Mutating an antibody Fv against a MoaD/ThiS family protein

Target, a MoaD/ThiS family protein from Desulfobulbus sp.: MARIIIPFPFRKHTENRREVDIEGASLSQVIEGLVHRYPGLKTINDQPALLSVFINGRQVQGKTGEWDSVPLRSDDEVSLIIPIAGG

Starting Fv, numbered sequentially along each chain: VH: EVQLLESGGGVVQPGGSLRLSCAASGFDFSNSYMNWVRQAPGRGLEWVSAIFTRIDVIYYADSVKGRFTISRDNSKNTLYLQMNSLRAEDTAVYYCAKEDLFYTERPVPDIIDYWGQGTLVTVSS VL: DIVMTQSPLSLPVTPGEPASISCRSSQSLSKSSPTIFVDWYLQKPGQSPQLLIYLASNRASGVPDRFSGSGSGTDFTLKISRVEAEDVGVYYCMQSTQLPPTFGQGTRLEIK

Predicted starting complex, target first:
Amino acid sequence: MARIIIPFPFRKHTENRREVDIEGASLSQVIEGLVHRYPGLKTINDQPALLSVFINGRQVQGKTGEWDSVPLRSDDEVSLIIPIAGG
Amino acid sequence: EVQLLESGGGVVQPGGSLRLSCAASGFDFSNSYMNWVRQAPGRGLEWVSAIFTRIDVIYYADSVKGRFTISRDNSKNTLYLQMNSLRAEDTAVYYCAKEDLFYTERPVPDIIDYWGQGTLVTVSS
Amino acid sequence: DIVMTQSPLSLPVTPGEPASISCRSSQSLSKSSPTIFVDWYLQKPGQSPQLLIYLASNRASGVPDRFSGSGSGTDFTLKISRVEAEDVGVYYCMQSTQLPPTFGQGTRLEIK
Repeated sequence: MARIIIPFPFRKHTENRREVDIEGASLSQVIEGLVHRYPGLKTINDQPALLSVFINGRQVQGKTGEWDSVPLRSDDEVSLIIPIAGG
Repeated sequence: EVQLLESGGGVVQPGGSLRLSCAASGFDFSNSYMNWVRQAPGRGLEWVSAIFTRIDVIYYADSVKGRFTISRDNSKNTLYLQMNSLRAEDTAVYYCAKEDLFYTERPVPDIIDYWGQGTLVTVSS
Repeated sequence: DIVMTQSPLSLPVTPGEPASISCRSSQSLSKSSPTIFVDWYLQKPGQSPQLLIYLASNRASGVPDRFSGSGSGTDFTLKISRVEAEDVGVYYCMQSTQLPPTFGQGTRLEIK
């Protein structure tokens, strides 16, 4: 189970929860599982560039198509961030 | 520096309406998580509503749902709270509050860290 | 809604002595991973609330190291190792694990 931190705009689709646990061995599997469990989040699959993804505090580099090669462990924390940084 | 200035408070009869404003400066208001939080006189804090100002994502406390409307005007850097069907229990100081991104070992959004000075709303006959 | 219950509600303290404030949630706020969405605010007399501790244990910018936070599950604690006169005010815990965010009822810290 990876723990996924849900950004504020998406929480209406995750039963008002800021965090959810999803099974998966890769980032792609966990995101697919997230959207399967919470269909209101289908925008993540359709427009993944809207999000920055962090695993244990480190930003995932590369294109979204590379998420199959990003391994996850059961203790991992995946933060989904809608970028609001200026500058 | 971040500044939040609430206005529009006053005395109103039960069933009346009031519109609160929060003038914002010192940050990118048009891409921000903004909140209203209230505090009844001599009482604790109660979250009221939140908005993501870039798009229409809005949440309300059950106690105000259907009666209050949060909104913004990004061209004026201003957050609003339209309060209708006011009740005595809505009497409070209303704070405008801003969330920010915090770093520890990772970015953490959605932490309320800046509060205005508040504006008093009194609902009495 | 998740209810946050603070104790004590009134806390008179002799300057220089430690203080401890408890906050209990109506359901567990911890998971197998360590991020805990509990924050602490201080409202000094005549002022707006200000962020003191975020994510249970991290001090906000400018907060002295005599303040510390801890806890997990349903039990969270704010500690002041040595109370100073400027620490007077009302302390609130808040959870943001689940909407709506909710505050404890507050703990008034006073100097005896």

All structures and outcomes here are computed predictions, not measurements.

Round 1. The starting Fv is the first template, and it receives heavy-chain P107Y + light-chain F37V. The proline rests against target F54, and the phenylalanine against target I5, R18 and E19. The pair is predicted to impair binding severely. No reliable pose emerges, and the effect of enlarging one side chain cannot be separated from that of shrinking the other.

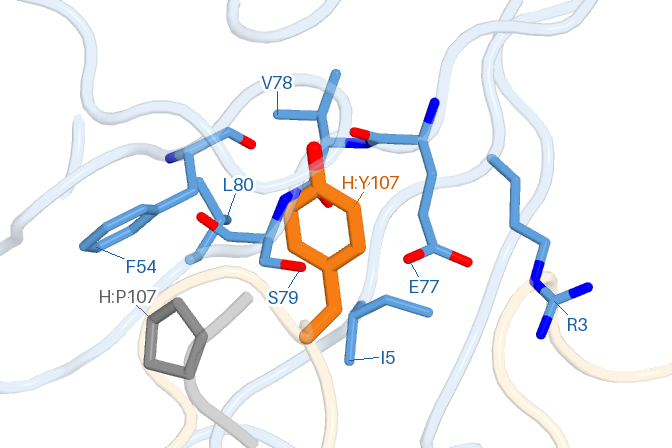
Heavy-chain P107Y overlaid on the template's pose, with the old side chain gray, the new one orange, and target residues including I5, F54 and E77 blue. Here and below, any dashes link polar atoms that lie close in one sampled model; the description keeps to bonds found in a majority of the models.

Round 2. Heavy-chain D110Y replaces a CDR-H3 aspartate that forms a salt bridge with target R11. This is predicted to impair binding greatly. The tyrosine cannot be placed with confidence, but losing the negative charge opposite an arginine is a likely cause.

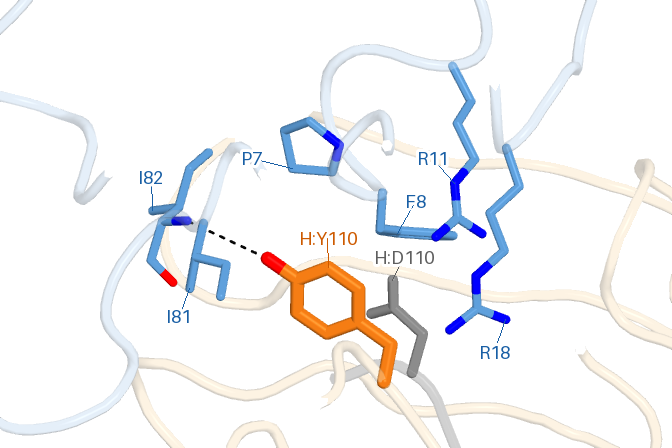
Heavy-chain D110Y near target F8, R11 and R18.

Round 3. Light-chain F37E puts an acid in CDR-L1, where the ring touches target I5, R18 and E19. The mutation is predicted to impair binding sharply, and the pose is uncertain. Glutamate could in principle pair with R18, but it probably covers I5 poorly and may be repelled by E19.

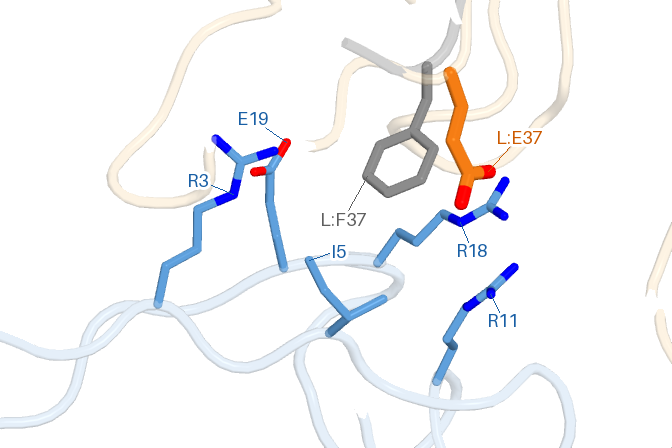
Light-chain F37E overlaid on the template's pose, beside target I5, R18 and E19.

Round 4. Light-chain F37L offers the same target patch, I5, R18 and E19, an aliphatic side chain. Leucine is predicted to impair binding by a wide margin. There is no dependable structure to inspect, but hydrophobicity alone seems insufficient: the ring's size or flat face may matter.

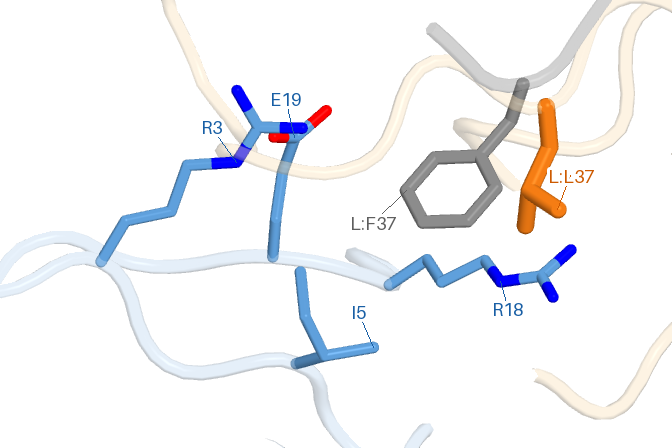
Light-chain F37L on the template's pose, with target R3, I5, R18 and E19.

Round 5. Heavy-chain Y33W enlarges a CDR-H1 aromatic that lies against target F8, P9 and I84. It is predicted to impair binding heavily. The new contacts are unresolved, though the indole may be too bulky for a space that accommodates tyrosine.

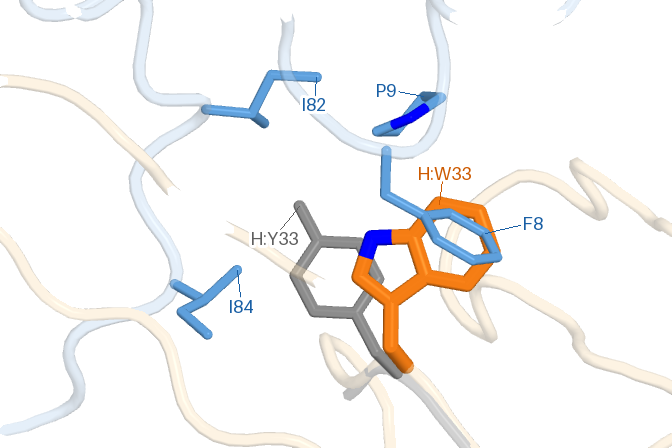
Heavy-chain Y33W on the template's pose, among target F8, P9, I82 and I84.

Round 6. Heavy-chain V57M + Y59L alters CDR-H2. V57 touches target P9, while Y59 lies against target F8 and K12 and hydrogen-bonds to the backbone of F8, R11 and K12. Together the mutations are predicted to impair binding, leaving no trustworthy pose. Leucine cannot make the hydroxyl's hydrogen bonds, but the longer methionine could also contribute.

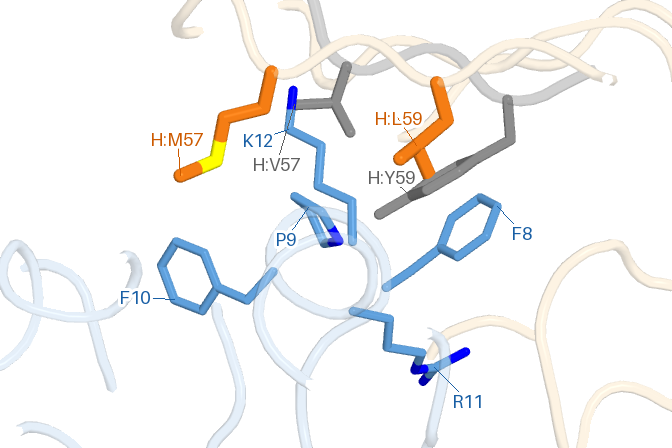
Heavy-chain V57M + Y59L beside target F8 through K12.

Round 7. Heavy-chain D110W exchanges the salt-bridge partner of target R11 for tryptophan. The swap is predicted to impair binding severely. Its geometry is uncertain, but alongside round 2 it suggests that an aromatic ring, although able to stack on arginine, cannot replace the carboxylate here.

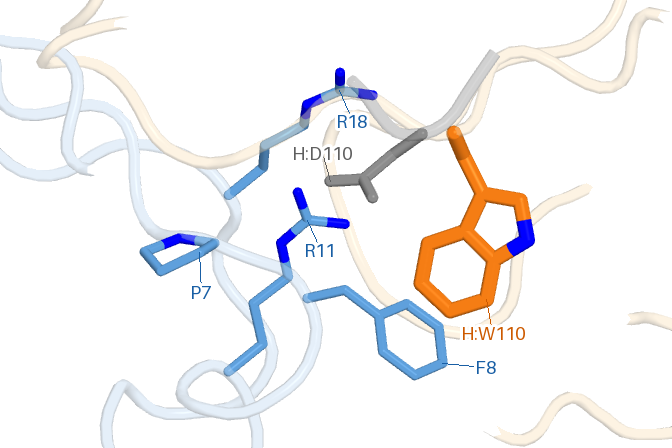
Heavy-chain D110W on the template's pose, near target P7, F8, R11 and R18.

Round 8. Heavy-chain F52L changes a CDR-H2 ring nestled among target F8, P9, I82 and I84. This is predicted to impair binding greatly. No convincing pose results; plausibly leucine is too small to span these separate hydrophobic stretches of the target.

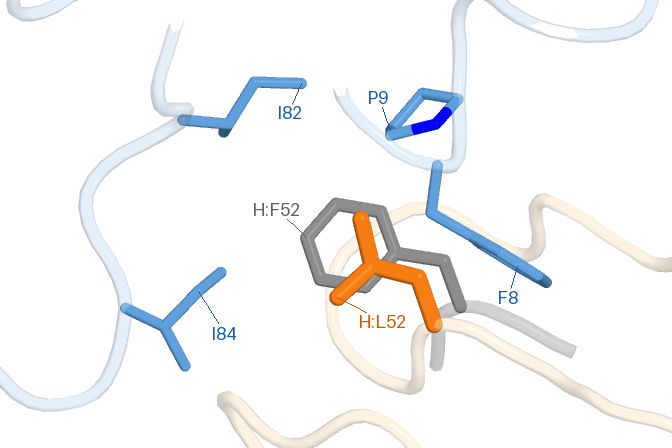
Heavy-chain F52L with target F8, P9, I82 and I84.

Round 9. Heavy-chain D110E + light-chain Q98L lengthens the acid paired with target R11 and replaces a CDR-L3 glutamine touching target N16. The combination is predicted to improve binding and becomes the template. E110 keeps the salt bridge, contacts target F8 and hydrogen-bonds to its backbone, while its own backbone bonds to target R18. L98 touches target R17 as well as N16. Both the acid's extra reach and the leucine's packing may help, but neither is tested alone.

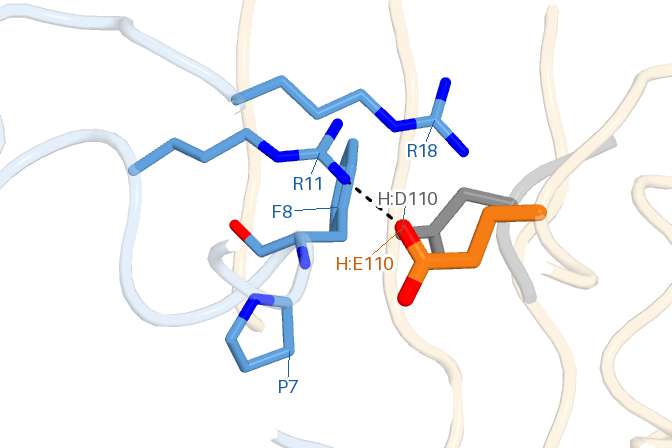
Heavy-chain D110E beside target P7, F8, R11 and R18.

Round 10. Light-chain F37R + L98N introduces polar side chains where F37 meets target I5, R18 and E19, and L98 meets target N16 and R17. These mutations are predicted to impair binding sharply, with no reliable placement of either. Given rounds 3 and 4, losing the ring could suffice, so the asparagine's effect is unknown.

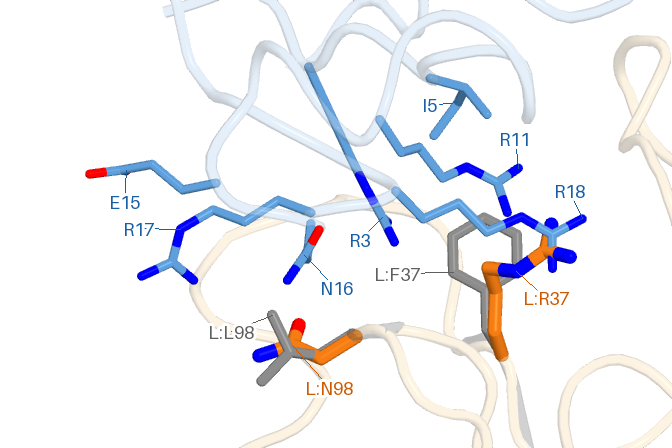
Light-chain F37R + L98N on the template's pose, near target I5, N16, R17 and R18.

Round 11. Light-chain S33A removes the hydroxyl from a CDR-L1 serine that, in this template, touches target R3 and hydrogen-bonds to R3 and E77. Predicted binding is essentially unchanged, and the template keeps serine. Alanine only grazes R3, which suggests that those hydrogen bonds add little net benefit.

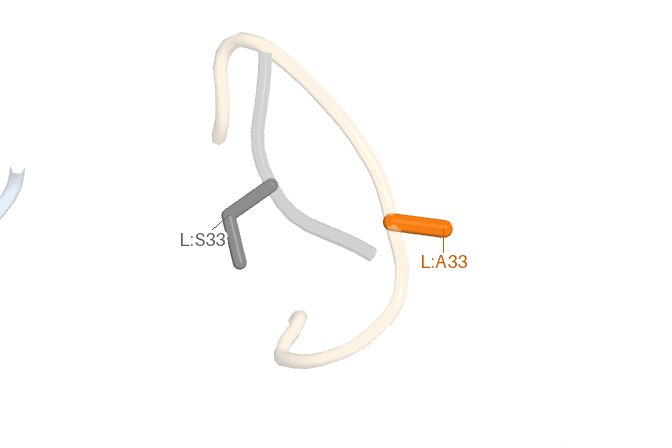
Light-chain S33A, with the template overlaid on the new pose and no target residue close enough to draw.

Round 12. Light-chain S33H places a larger side chain at the same contact with target R3 and E77. It is predicted to leave binding about the same, so serine stays. Histidine leans on R3 without the hydrogen bonds, further evidence of a tolerant position.

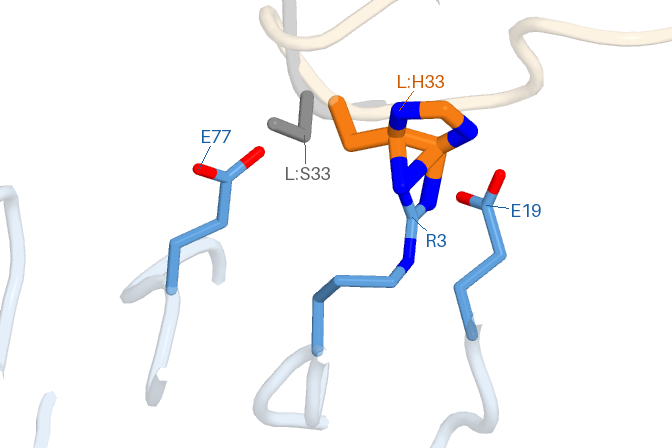
Light-chain S33H near target R3, E19 and E77.

Round 13. Heavy-chain Y59L now comes alone, replacing a tyrosine that contacts target F8 and K12 and hydrogen-bonds to their backbone. The mutation is predicted to impair binding. Leucine retains only the packing against F8, and heavy-chain F52 loses its own F8 contact. The ring and hydroxyl probably help seat CDR-H2, which could also explain round 6.

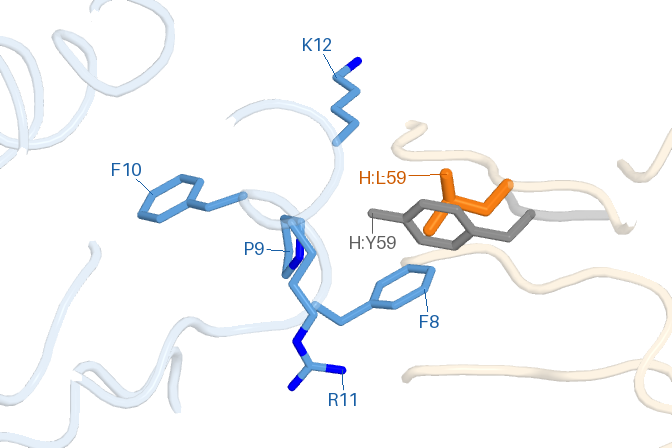
Heavy-chain Y59L alongside target F8 through K12.

Round 14. Heavy-chain D28T changes a CDR-H1 aspartate with no consistent target contact. Threonine is predicted to improve binding and joins the template. It touches target A85, while heavy-chain N31 trades its packing against target I84 for a backbone-to-backbone hydrogen bond with A85. A small neutral residue may suit the target's largely nonpolar tail better than an acid does.

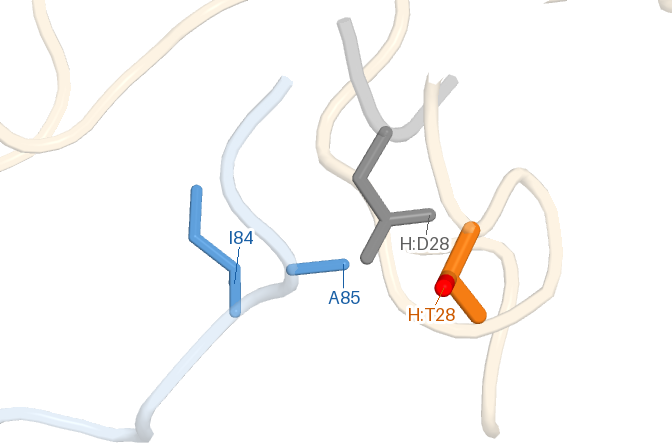
Heavy-chain D28T next to target I84 and A85.

Round 15. Heavy-chain Y103R + light-chain F37V replaces a CDR-H3 tyrosine that just brushes target F54 and the ring lying against target I5 and R18. The pair is predicted to impair binding severely, and the new contacts cannot be established. Earlier results make F37V the likelier cause, but Y103R is not isolated.

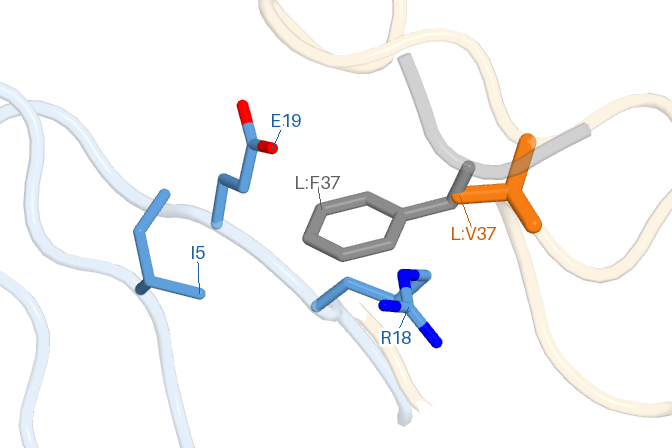
Light-chain F37V with target I5, R18 and E19.

Round 16. Heavy-chain P107V replaces the CDR-H3 proline, which now contacts target F54, G57 and I81. This mutation is predicted to improve binding and is kept. Valine sits against target I5 and E77 instead. Neighbouring heavy-chain R106 gains packing against E77 and hydrogen bonds to the backbone of target G57 and D75, although heavy-chain E110 stops packing against target F8. Removing proline's backbone constraint may let the loop settle more favourably. The tyrosine in round 1 is no clean comparison, because it comes with light-chain F37V.

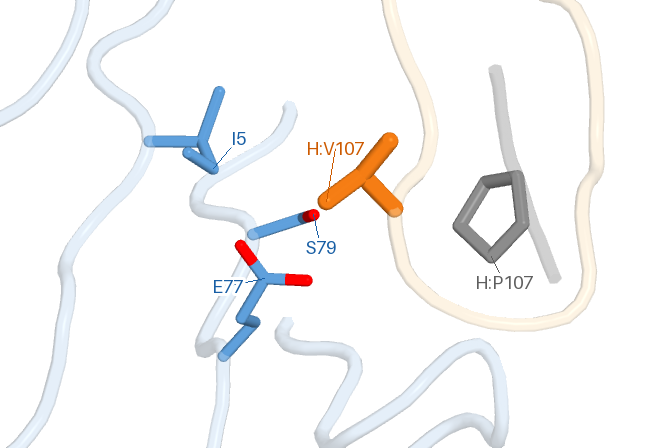
Heavy-chain P107V near target I5, E77 and S79, with the template overlaid on the new pose.

The best design carries heavy-chain D28T + P107V + D110E and light-chain Q98L. Together they are predicted to improve binding greatly over the start, with a confidently modelled interface.

Final Fv: VH: EVQLLESGGGVVQPGGSLRLSCAASGFTFSNSYMNWVRQAPGRGLEWVSAIFTRIDVIYYADSVKGRFTISRDNSKNTLYLQMNSLRAEDTAVYYCAKEDLFYTERVVPEIIDYWGQGTLVTVSS VL: DIVMTQSPLSLPVTPGEPASISCRSSQSLSKSSPTIFVDWYLQKPGQSPQLLIYLASNRASGVPDRFSGSGSGTDFTLKISRVEAEDVGVYYCMQSTLLPPTFGQGTRLEIK

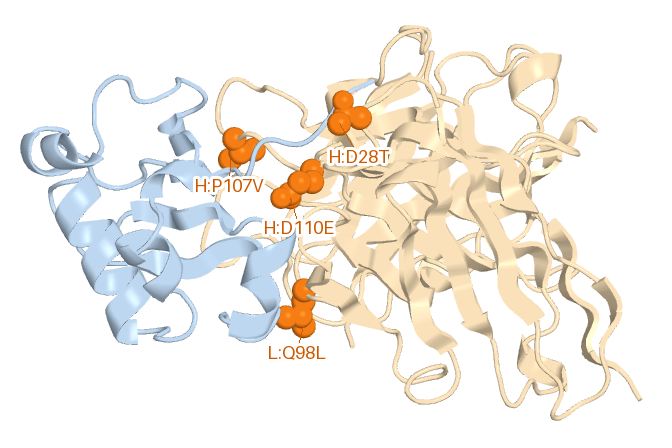
The whole final complex, with the target pale blue, the binder pale orange and the mutated side chains as orange spheres.

Against this target, the predictions favor aromatic anchors of a particular size. Heavy-chain Y33 and F52 cover the hydrophobic surface formed by target F8, P9, I82 and I84, while heavy-chain Y59 adds hydrogen bonds to the backbone of target F8 and K12. Light-chain 37 is best left as phenylalanine against target I5 and R18.

They also favor an acid at heavy-chain 110, where the final glutamate pairs with target R11 and R18, accompanied by leucine at light-chain 98 against target N16 and R17. Threonine is preferred to aspartate at heavy-chain 28, near the target's tail, and valine to proline at heavy-chain 107. Light-chain 33 is permissive, accepting serine, alanine or histidine.

The changes to avoid, by these predictions, are replacing the anchor rings with leucine, putting a charge at light-chain 37, enlarging heavy-chain Y33 to tryptophan, and trading the acid at heavy-chain 110 for an aromatic.